The site on bacterial methylglyoxal synthase considered here posed a problem of mixed chemistry. Its largely helical surface set leucine, isoleucine and phenylalanine side chains among lysines and aspartates, so a binder had to cover nonpolar groups while accommodating the charges beside them. The binder was a 77-residue minibinder. All structures and binding outcomes described below came from computation, and none was measured.

Target sequence: MIALIAHDKKKLDLALFVQKHADFFRLVPCVATYSTGQILRDKVGIQVEQVAHGPDGGDLIIGGRIAMGQVQAVIFFRDPLTAQPHEPDVSALLRVCDVHNIPLATNLGTAEAIVDWMKEQLGQE

Starting binder sequence: GLLEELRRAKTDEEKRDFFNELTLTAEDPELSDAAFDTYALYRYRIVGNPAFYEGSEEEREELIAKGEKKVKELLGQ

Here is the predicted structure of the unmutated complex.
Amino acid sequence: MIALIAHDKKKLDLALFVQKHADFFRLVPCVATYSTGQILRDKVGIQVEQVAHGPDGGDLIIGGRIAMGQVQAVIFFRDPLTAQPHEPDVSALLRVCDVHNIPLATNLGTAEAIVDWMKEQLGQE
Amino acid sequence: GLLEELRRAKTDEEKRDFFNELTLTAEDPELSDAAFDTYALYRYRIVGNPAFYEGSEEEREELIAKGEKKVKELLGQ
Repeated sequence: MIALIAHDKKKLDLALFVQKHADFFRLVPCVATYSTGQILRDKVGIQVEQVAHGPDGGDLIIGGRIAMGQVQAVIFFRDPLTAQPHEPDVSALLRVCDVHNIPLATNLGTAEAIVDWMKEQLGQE
Repeated sequence: GLLEELRRAKTDEEKRDFFNELTLTAEDPELSDAAFDTYALYRYRIVGNPAFYEGSEEEREELIAKGEKKVKELLGQ
């Protein structure tokens, strides 16, 4: 399962990235925070499990999935220039990725590397 | 209105931000989709990341012009 998260100003950048790799994202179970998942359904047309909005604890729900071993990678496009009201929840998500050694992309370049790596793993199976 | 806001957006970044907001706020799916496509072209030009450049600069300029024309038509001019 791949977790897909973006702050408001980054949601369309995430959608463009997922659209570029739509064939891959259709093969892998995806989970997203509510608004992010809605945009991915609407603009890209992939299946995605939507949890709560980020400010409503969606990041914590995804963090719980990571802790349970359900998540193999996280793509989280952050807005580094705007303070977030739920910054502690964001920090907790980042910490859980570190604790569980989960690949985390916070920008497009890292996200490309993760997807390329995962595509190669699928091709070897 | 929105047409005047678009006419006032001069830089690629201002255009990107206009189409970003329009994509997210438009209630008409056709307008939202046109705005999304146009946003992508400006975003792609701004970032300058080779992984997202496809086609020639001339082709991108033509697509941008088409995208803006489509959005302007849907906004009522």

In the starting model, binder helix 2 laid Asn20 and Thr23 against target Leu12, and Leu24 against target Ile39. From helix 3, Phe36, Tyr39 and Ala40 covered the patch around target Leu12 and Leu16, while Ser32 and Asp33 engaged target Lys43, and Tyr39 and Arg43 engaged target Asp13. The following loop reached target Lys20 and Leu108. This sequence was the initial working design, meaning the best so far, against which a step was judged.

The first step, leucine 24 to alanine, was predicted to destabilize the complex. Leu24 had rested on target Ile39, which a methyl group would probably struggle to reach. The variant could not be placed reliably on the target, so this explanation remained an inference.

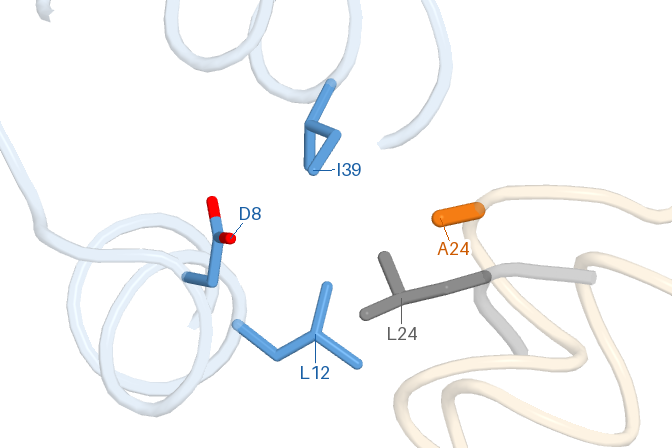
Leucine 24 to alanine near target Asp8, Leu12 and Ile39, with the old side chain gray, the new one orange and target residues blue. Dashes in these pictures mark polar contacts in a single prediction; the text goes by what most predictions agree on, which may be fewer bonds.

Changing threonine 23 to serine brought a large predicted loss. Thr23 had packed against target Leu12, and the variant had no dependable binding geometry. Serine retains the hydroxyl but lacks the methyl group, suggesting that this small nonpolar contact mattered.

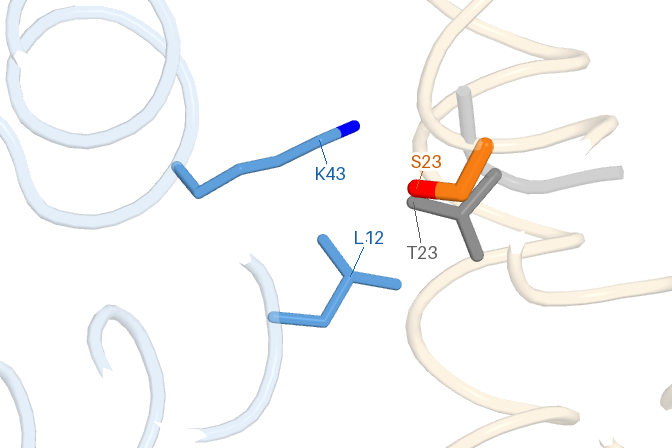
Threonine 23 to serine, with target Leu12 and Lys43.

Phenylalanine 36 to tyrosine, combined with arginine 43 to aspartate, left predicted affinity about the same. Tyr36 kept the ring's contacts with target Leu12, Ala15, Leu16 and Lys43 and added a hydrogen bond to target Gln19. At binder position 43, a salt bridge to target Asp13 gave way to an approach of like charges, while binder Phe52 shifted from target Leu108 to Leu16. These effects may have offset one another or each been small. Neither substitution was kept.

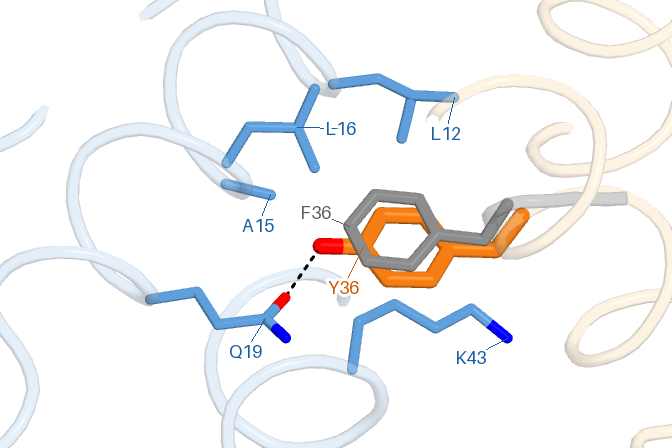
Phenylalanine 36 to tyrosine among target Leu12, Ala15, Leu16, Gln19 and Lys43.

With asparagine 20 to glutamine and threonine 23 to isoleucine, predicted affinity fell. Both original residues had lain against target Leu12. The larger replacements may have fitted it less well, but the modelled pose was uncertain and their effects could not be separated.

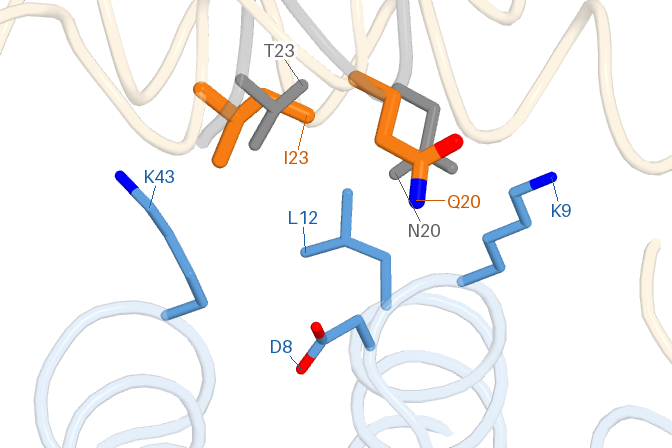
Asparagine 20 to glutamine and threonine 23 to isoleucine, with target Asp8, Lys9, Leu12 and Lys43.

Arginine 43 to glutamine was predicted to stabilize the complex greatly. The salt bridge to target Asp13 became a neutral hydrogen bond, and the binder's loop gained packing, with Asn49 against target Leu108 and Phe52 against target Asp13 and Leu16. The shorter amide plausibly satisfied the aspartate while leaving the loop room to settle. This variant became the working design.

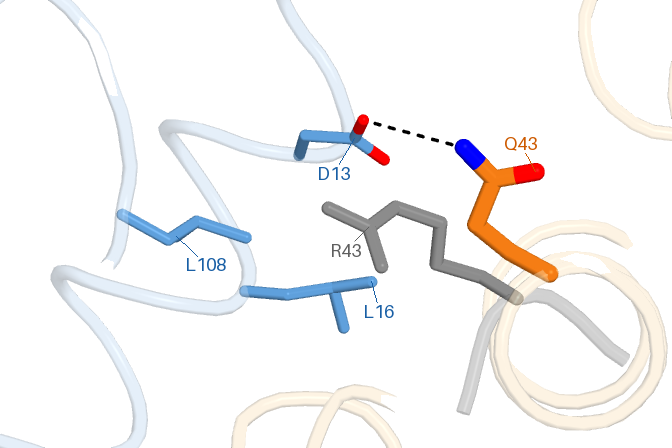
Arginine 43 to glutamine beside target Asp13, Leu16 and Leu108.

The next step paired glutamine 43 to alanine with phenylalanine 52 to leucine, and predicted affinity fell sharply. Alanine could not supply the side-chain hydrogen bond to target Asp13, and leucine lacked the flat ring that had covered target Asp13, Leu16 and Leu108. Either could have been responsible, and no trustworthy pose emerged.

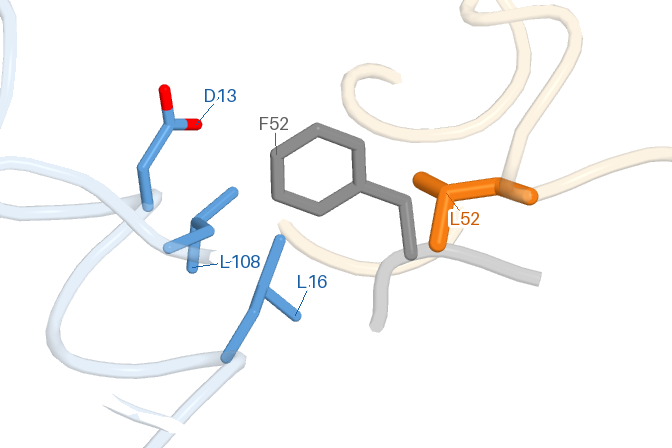
Phenylalanine 52 to leucine, overlaid on the earlier design's pose, with target Asp13, Leu16 and Leu108.

Glycine 76 to alanine made no appreciable difference to predicted affinity and was not retained. Neither residue at this helix 4 position held a lasting contact with the target.

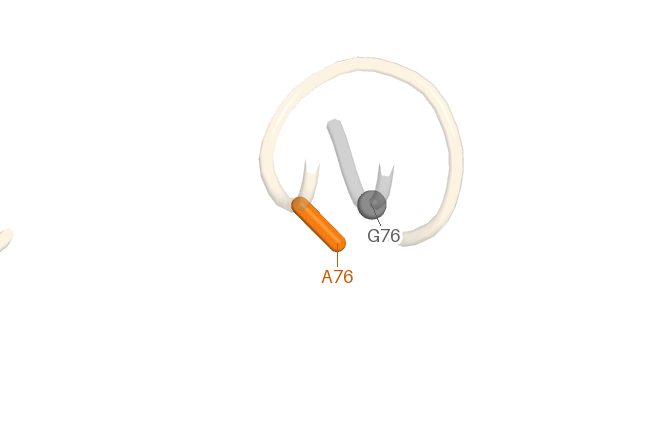
Glycine 76 to alanine, with no target residue near enough to draw.

Lysine 10 to glutamate was also predicted to be neutral. This binder loop position stayed out of steady contact before and after, which probably explained why reversing its charge mattered so little. Lys10 was kept.

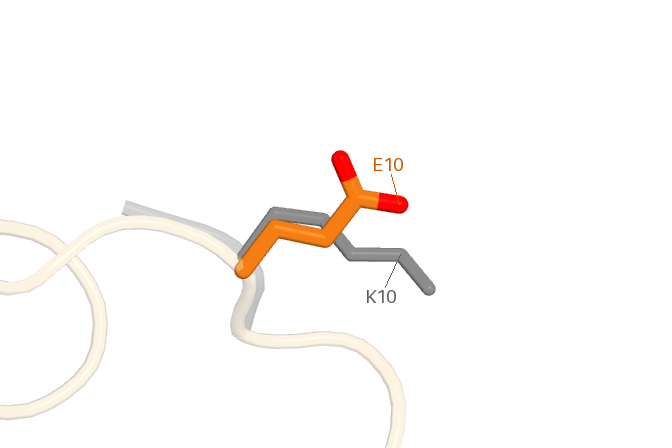
Lysine 10 to glutamate, with no target residue within drawing range.

Alanine 40 to valine was predicted to destabilize the complex severely. Ala40 had sat directly against target Leu16, and the variant could not be positioned with confidence. Valine branches at its beta carbon, close to the backbone, a shape that may have suited neither helix 3 nor this close contact.

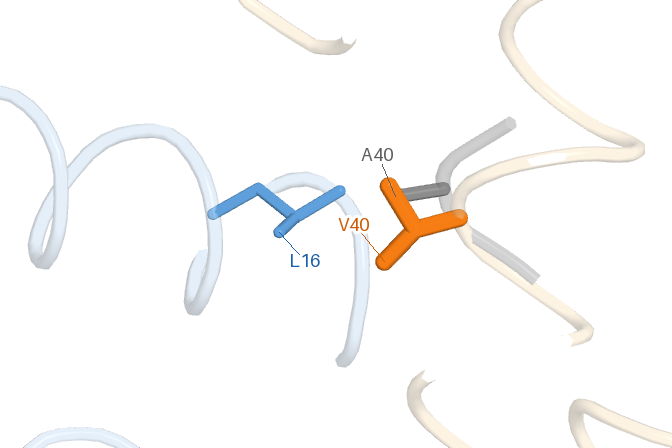
Alanine 40 to valine opposite target Leu16.

Together, aspartate 33 to glutamate and phenylalanine 52 to serine produced a large predicted loss. Glu33 only grazed target Lys43, where Asp33 had formed a salt bridge. Ser52 kept none of the ring's packing on target Asp13, Leu16 and Leu108, and binder Asn49 also left Leu108. Separate parts of the interface were thus disturbed at once, and the cost could not be apportioned.

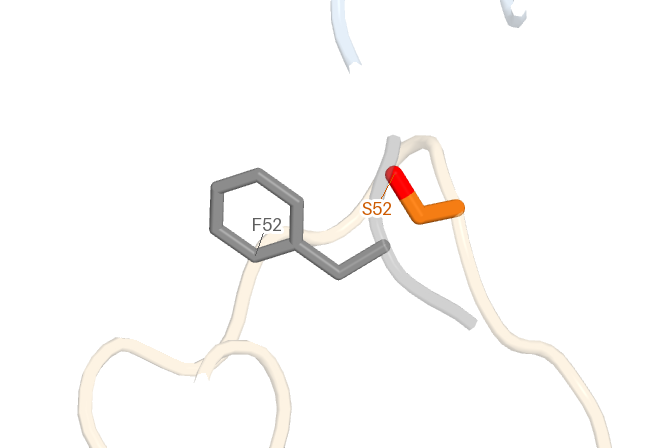
Phenylalanine 52 to serine, with the old binder overlaid on the new pose and no target residue close enough to show.

When leucine 24 to glutamate accompanied glutamine 43 to methionine, predicted affinity fell steeply. The former put a charge where leucine had met target Ile39, and the latter removed the amide that bonded to target Asp13. Both were plausible mismatches, although no reliable complex was obtained to confirm either.

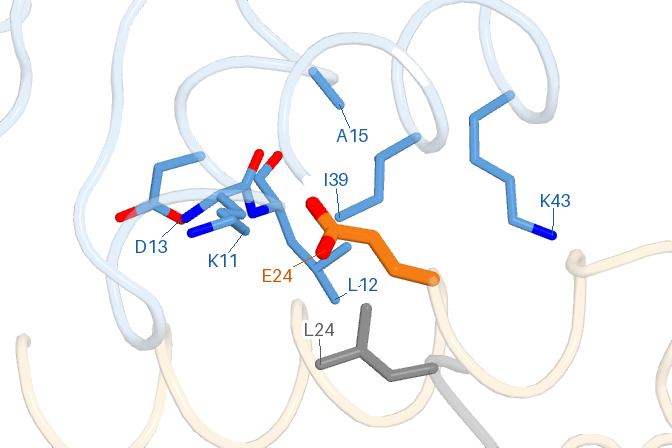
Leucine 24 to glutamate, overlaid on the earlier design's pose, with target Lys11, Leu12, Asp13, Ala15, Ile39 and Lys43.

Phenylalanine 52 to tyrosine left predicted affinity essentially level. The ring still covered target Asp13, Leu16 and Leu108, and a hydrogen bond to Asp13 appeared, while binder Asn49 lost its contact with Leu108. Either aromatic residue seemed to serve, and the working design kept Phe52.

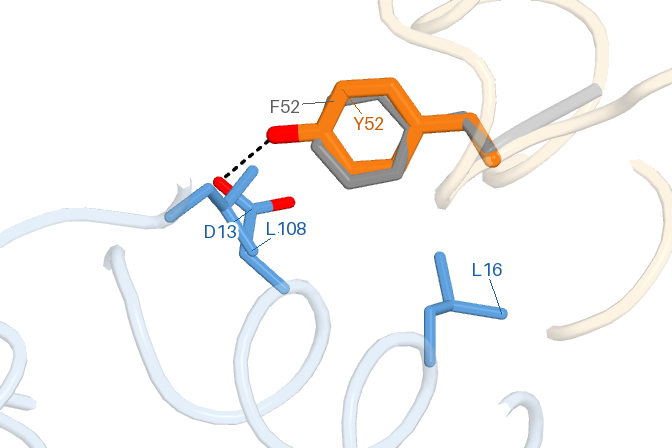
Phenylalanine 52 to tyrosine against target Asp13, Leu16 and Leu108.

Alanine 40 to tyrosine with proline 50 to tyrosine gave a large predicted loss. Ala40 had packed on target Leu16, whereas Pro50, in the loop, had merely brushed target Lys20. Crowding at position 40 was a reasonable suspicion after the valine result, but the pose was unresolved and replacing the proline might also have altered the loop.

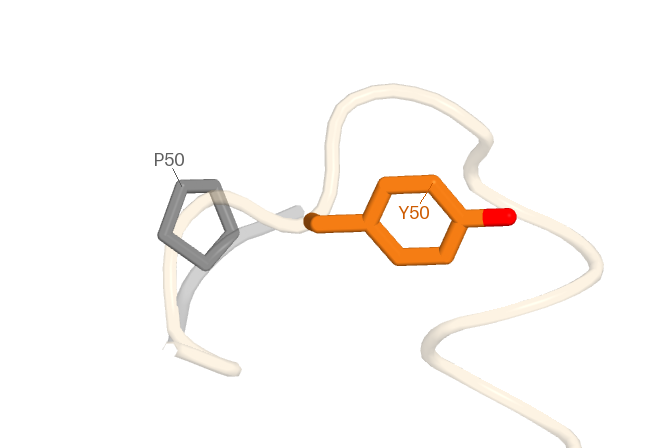
Proline 50 to tyrosine, with no target residue near enough to appear.

Serine 32 to tryptophan, in helix 3, was predicted to destabilize the complex. The indole packed on target Ile39 and Lys43, but the serine's hydrogen bond to Lys43 disappeared and binder Leu24 lost its hold on Ile39. The bulky ring appeared to displace existing interactions without repaying them.

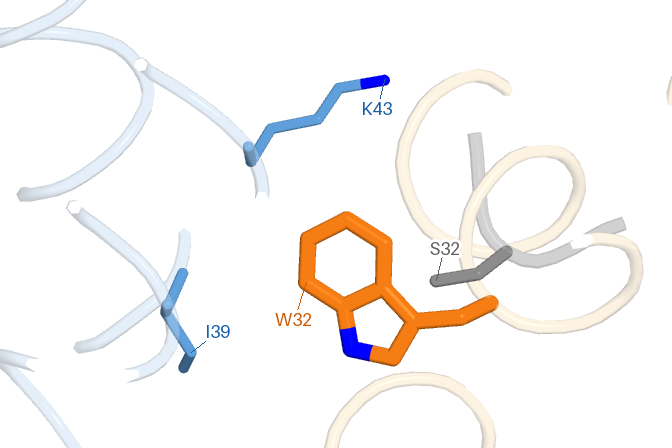
Serine 32 to tryptophan beside target Ile39 and Lys43.

After tyrosine 39 to arginine and glutamate 54 to glutamine, predicted affinity fell. Arg39 stayed on target Leu12 and exchanged a hydrogen bond to target Asp13 for a salt bridge, but no longer covered target Leu16. Binder Gln43 and Phe52 both lost Asp13, perhaps displaced by the arginine, and loop position 54 lost a marginal contact with target Lys20. New packing of binder Leu24 on Leu12 and binder Tyr44 on Leu16 apparently did not compensate.

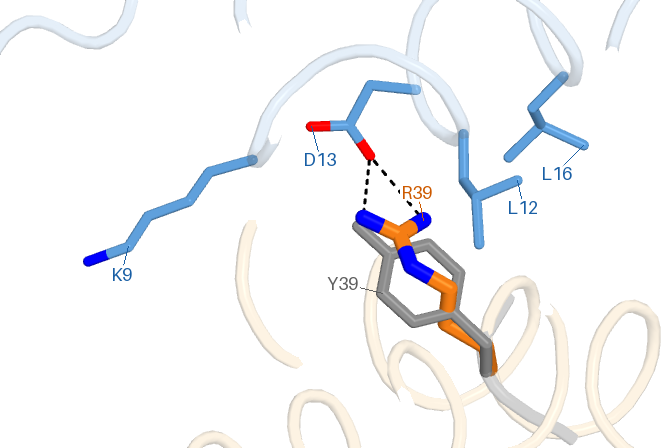
Tyrosine 39 to arginine, with target Lys9, Leu12, Asp13 and Leu16.

Aspartate 33 to glutamine caused neither a clear predicted gain nor a loss, and was not adopted. The salt bridge to target Lys43 dwindled to a glancing contact, so it appeared dispensable. This pointed toward Ser52 as the costlier partner of Glu33 earlier, although neither of those was tested alone.

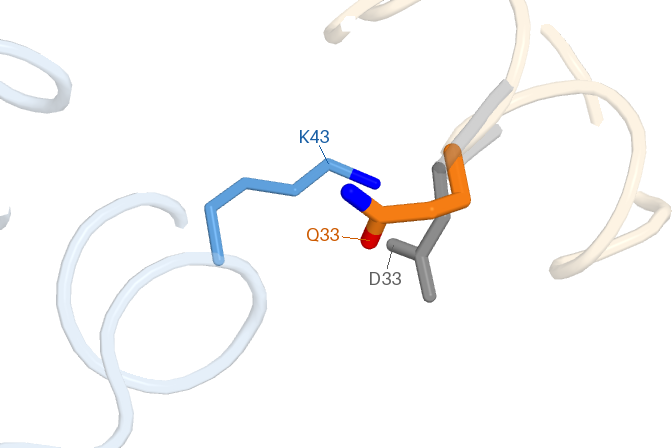
Aspartate 33 to glutamine near target Lys43.

Tyrosine 39 to alanine led to a large predicted loss. Ala39 still touched target Leu12 but gave up the packing on target Leu16 and the hydrogen bond to target Asp13. Binder Asn20 and Thr23 also came off Leu12, and Phe36 off Leu16, although binder Arg16 and Tyr44 picked up those respective leucines. The tyrosine therefore seemed to help seat both helices.

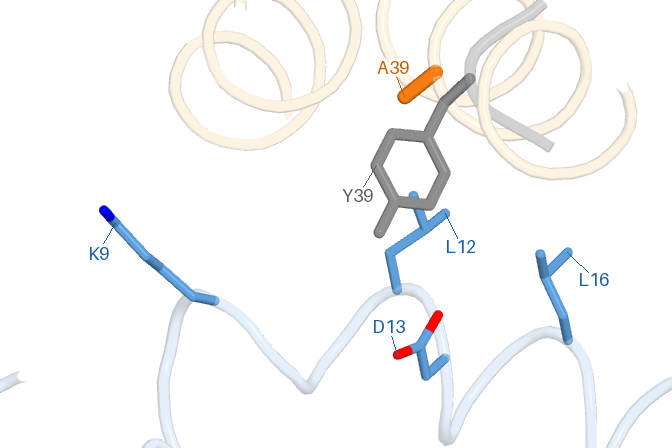
Tyrosine 39 to alanine among target Lys9, Leu12, Asp13 and Leu16.

With alanine 40 to proline, predicted affinity rose. Pro40 preserved the contact with target Leu16, and binder Leu24 gained packing on target Asp8 and Lys11. Proline usually disrupts helices, but here its compact ring may have fitted where valine had not, or subtly adjusted how the helices lay. It joined Gln43 in the working design.

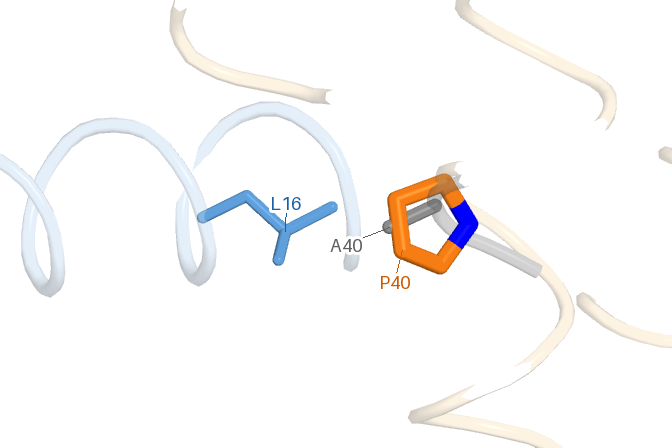
Alanine 40 to proline opposite target Leu16.

Isoleucine 46 to valine with alanine 51 to valine yielded a predicted gain. In the loop, Ala51 had only skimmed target Leu16, Phe17 and Lys20, whereas Val51 packed against target Phe17, Lys20 and Leu108. Position 46, in helix 3, made no persistent target contact in either form. The added nonpolar packing offered the more direct explanation, but neither substitution was isolated, and both were carried forward.

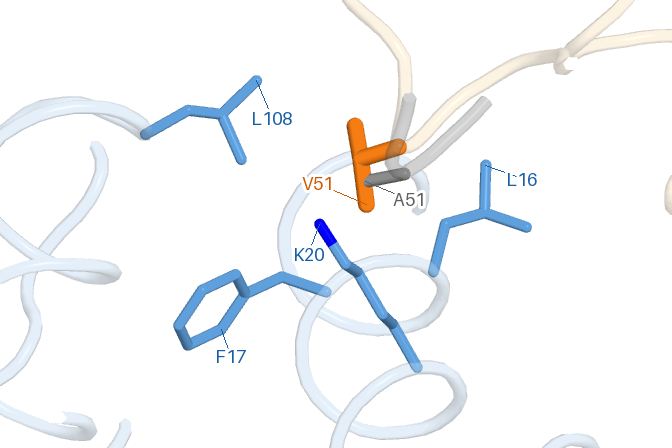
Alanine 51 to valine, with target Leu16, Phe17, Lys20 and Leu108.

The best design overall thus carried Pro40, Gln43, Val46 and Val51. It showed a large predicted gain over the start, and its interface was modelled with confidence.

Final binder sequence: GLLEELRRAKTDEEKRDFFNELTLTAEDPELSDAAFDTYPLYQYRVVGNPVFYEGSEEEREELIAKGEKKVKELLGQ

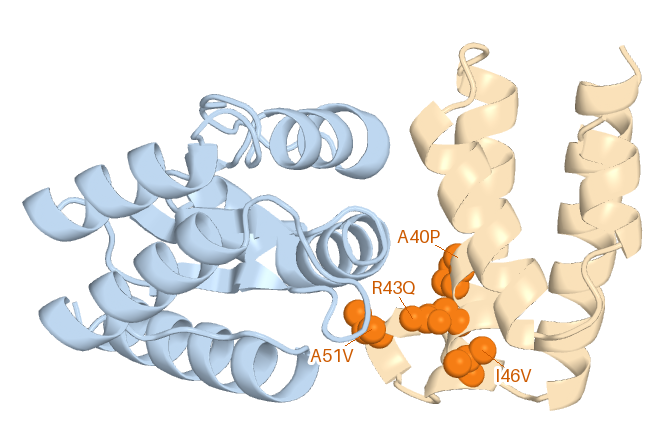
The whole final complex, with the target pale blue, the binder pale orange and side chains that differ from the start as orange spheres.

Taken together, the predictions favored aromatic cover for target Leu12 and Leu16, supplied by binder Phe36 and Tyr39 and flanked by Thr23 on Leu12 and Leu24 on target Ile39. At binder position 40 they preferred proline to alanine, and alanine to valine. Opposite target Asp13, they favored a neutral hydrogen-bonding glutamine at position 43 over arginine. In the loop they favored an aromatic residue at position 52 and, as tested alongside Val46, valine at position 51 to reach target Phe17 and Leu108. Near target Lys43, a small polar serine suited binder position 32, while the charge at 33 appeared optional. The changes to avoid, on these predictions, were trimming the binder side chains at positions 23, 24 or 39, branching at 40 and adding a bulky ring at 32.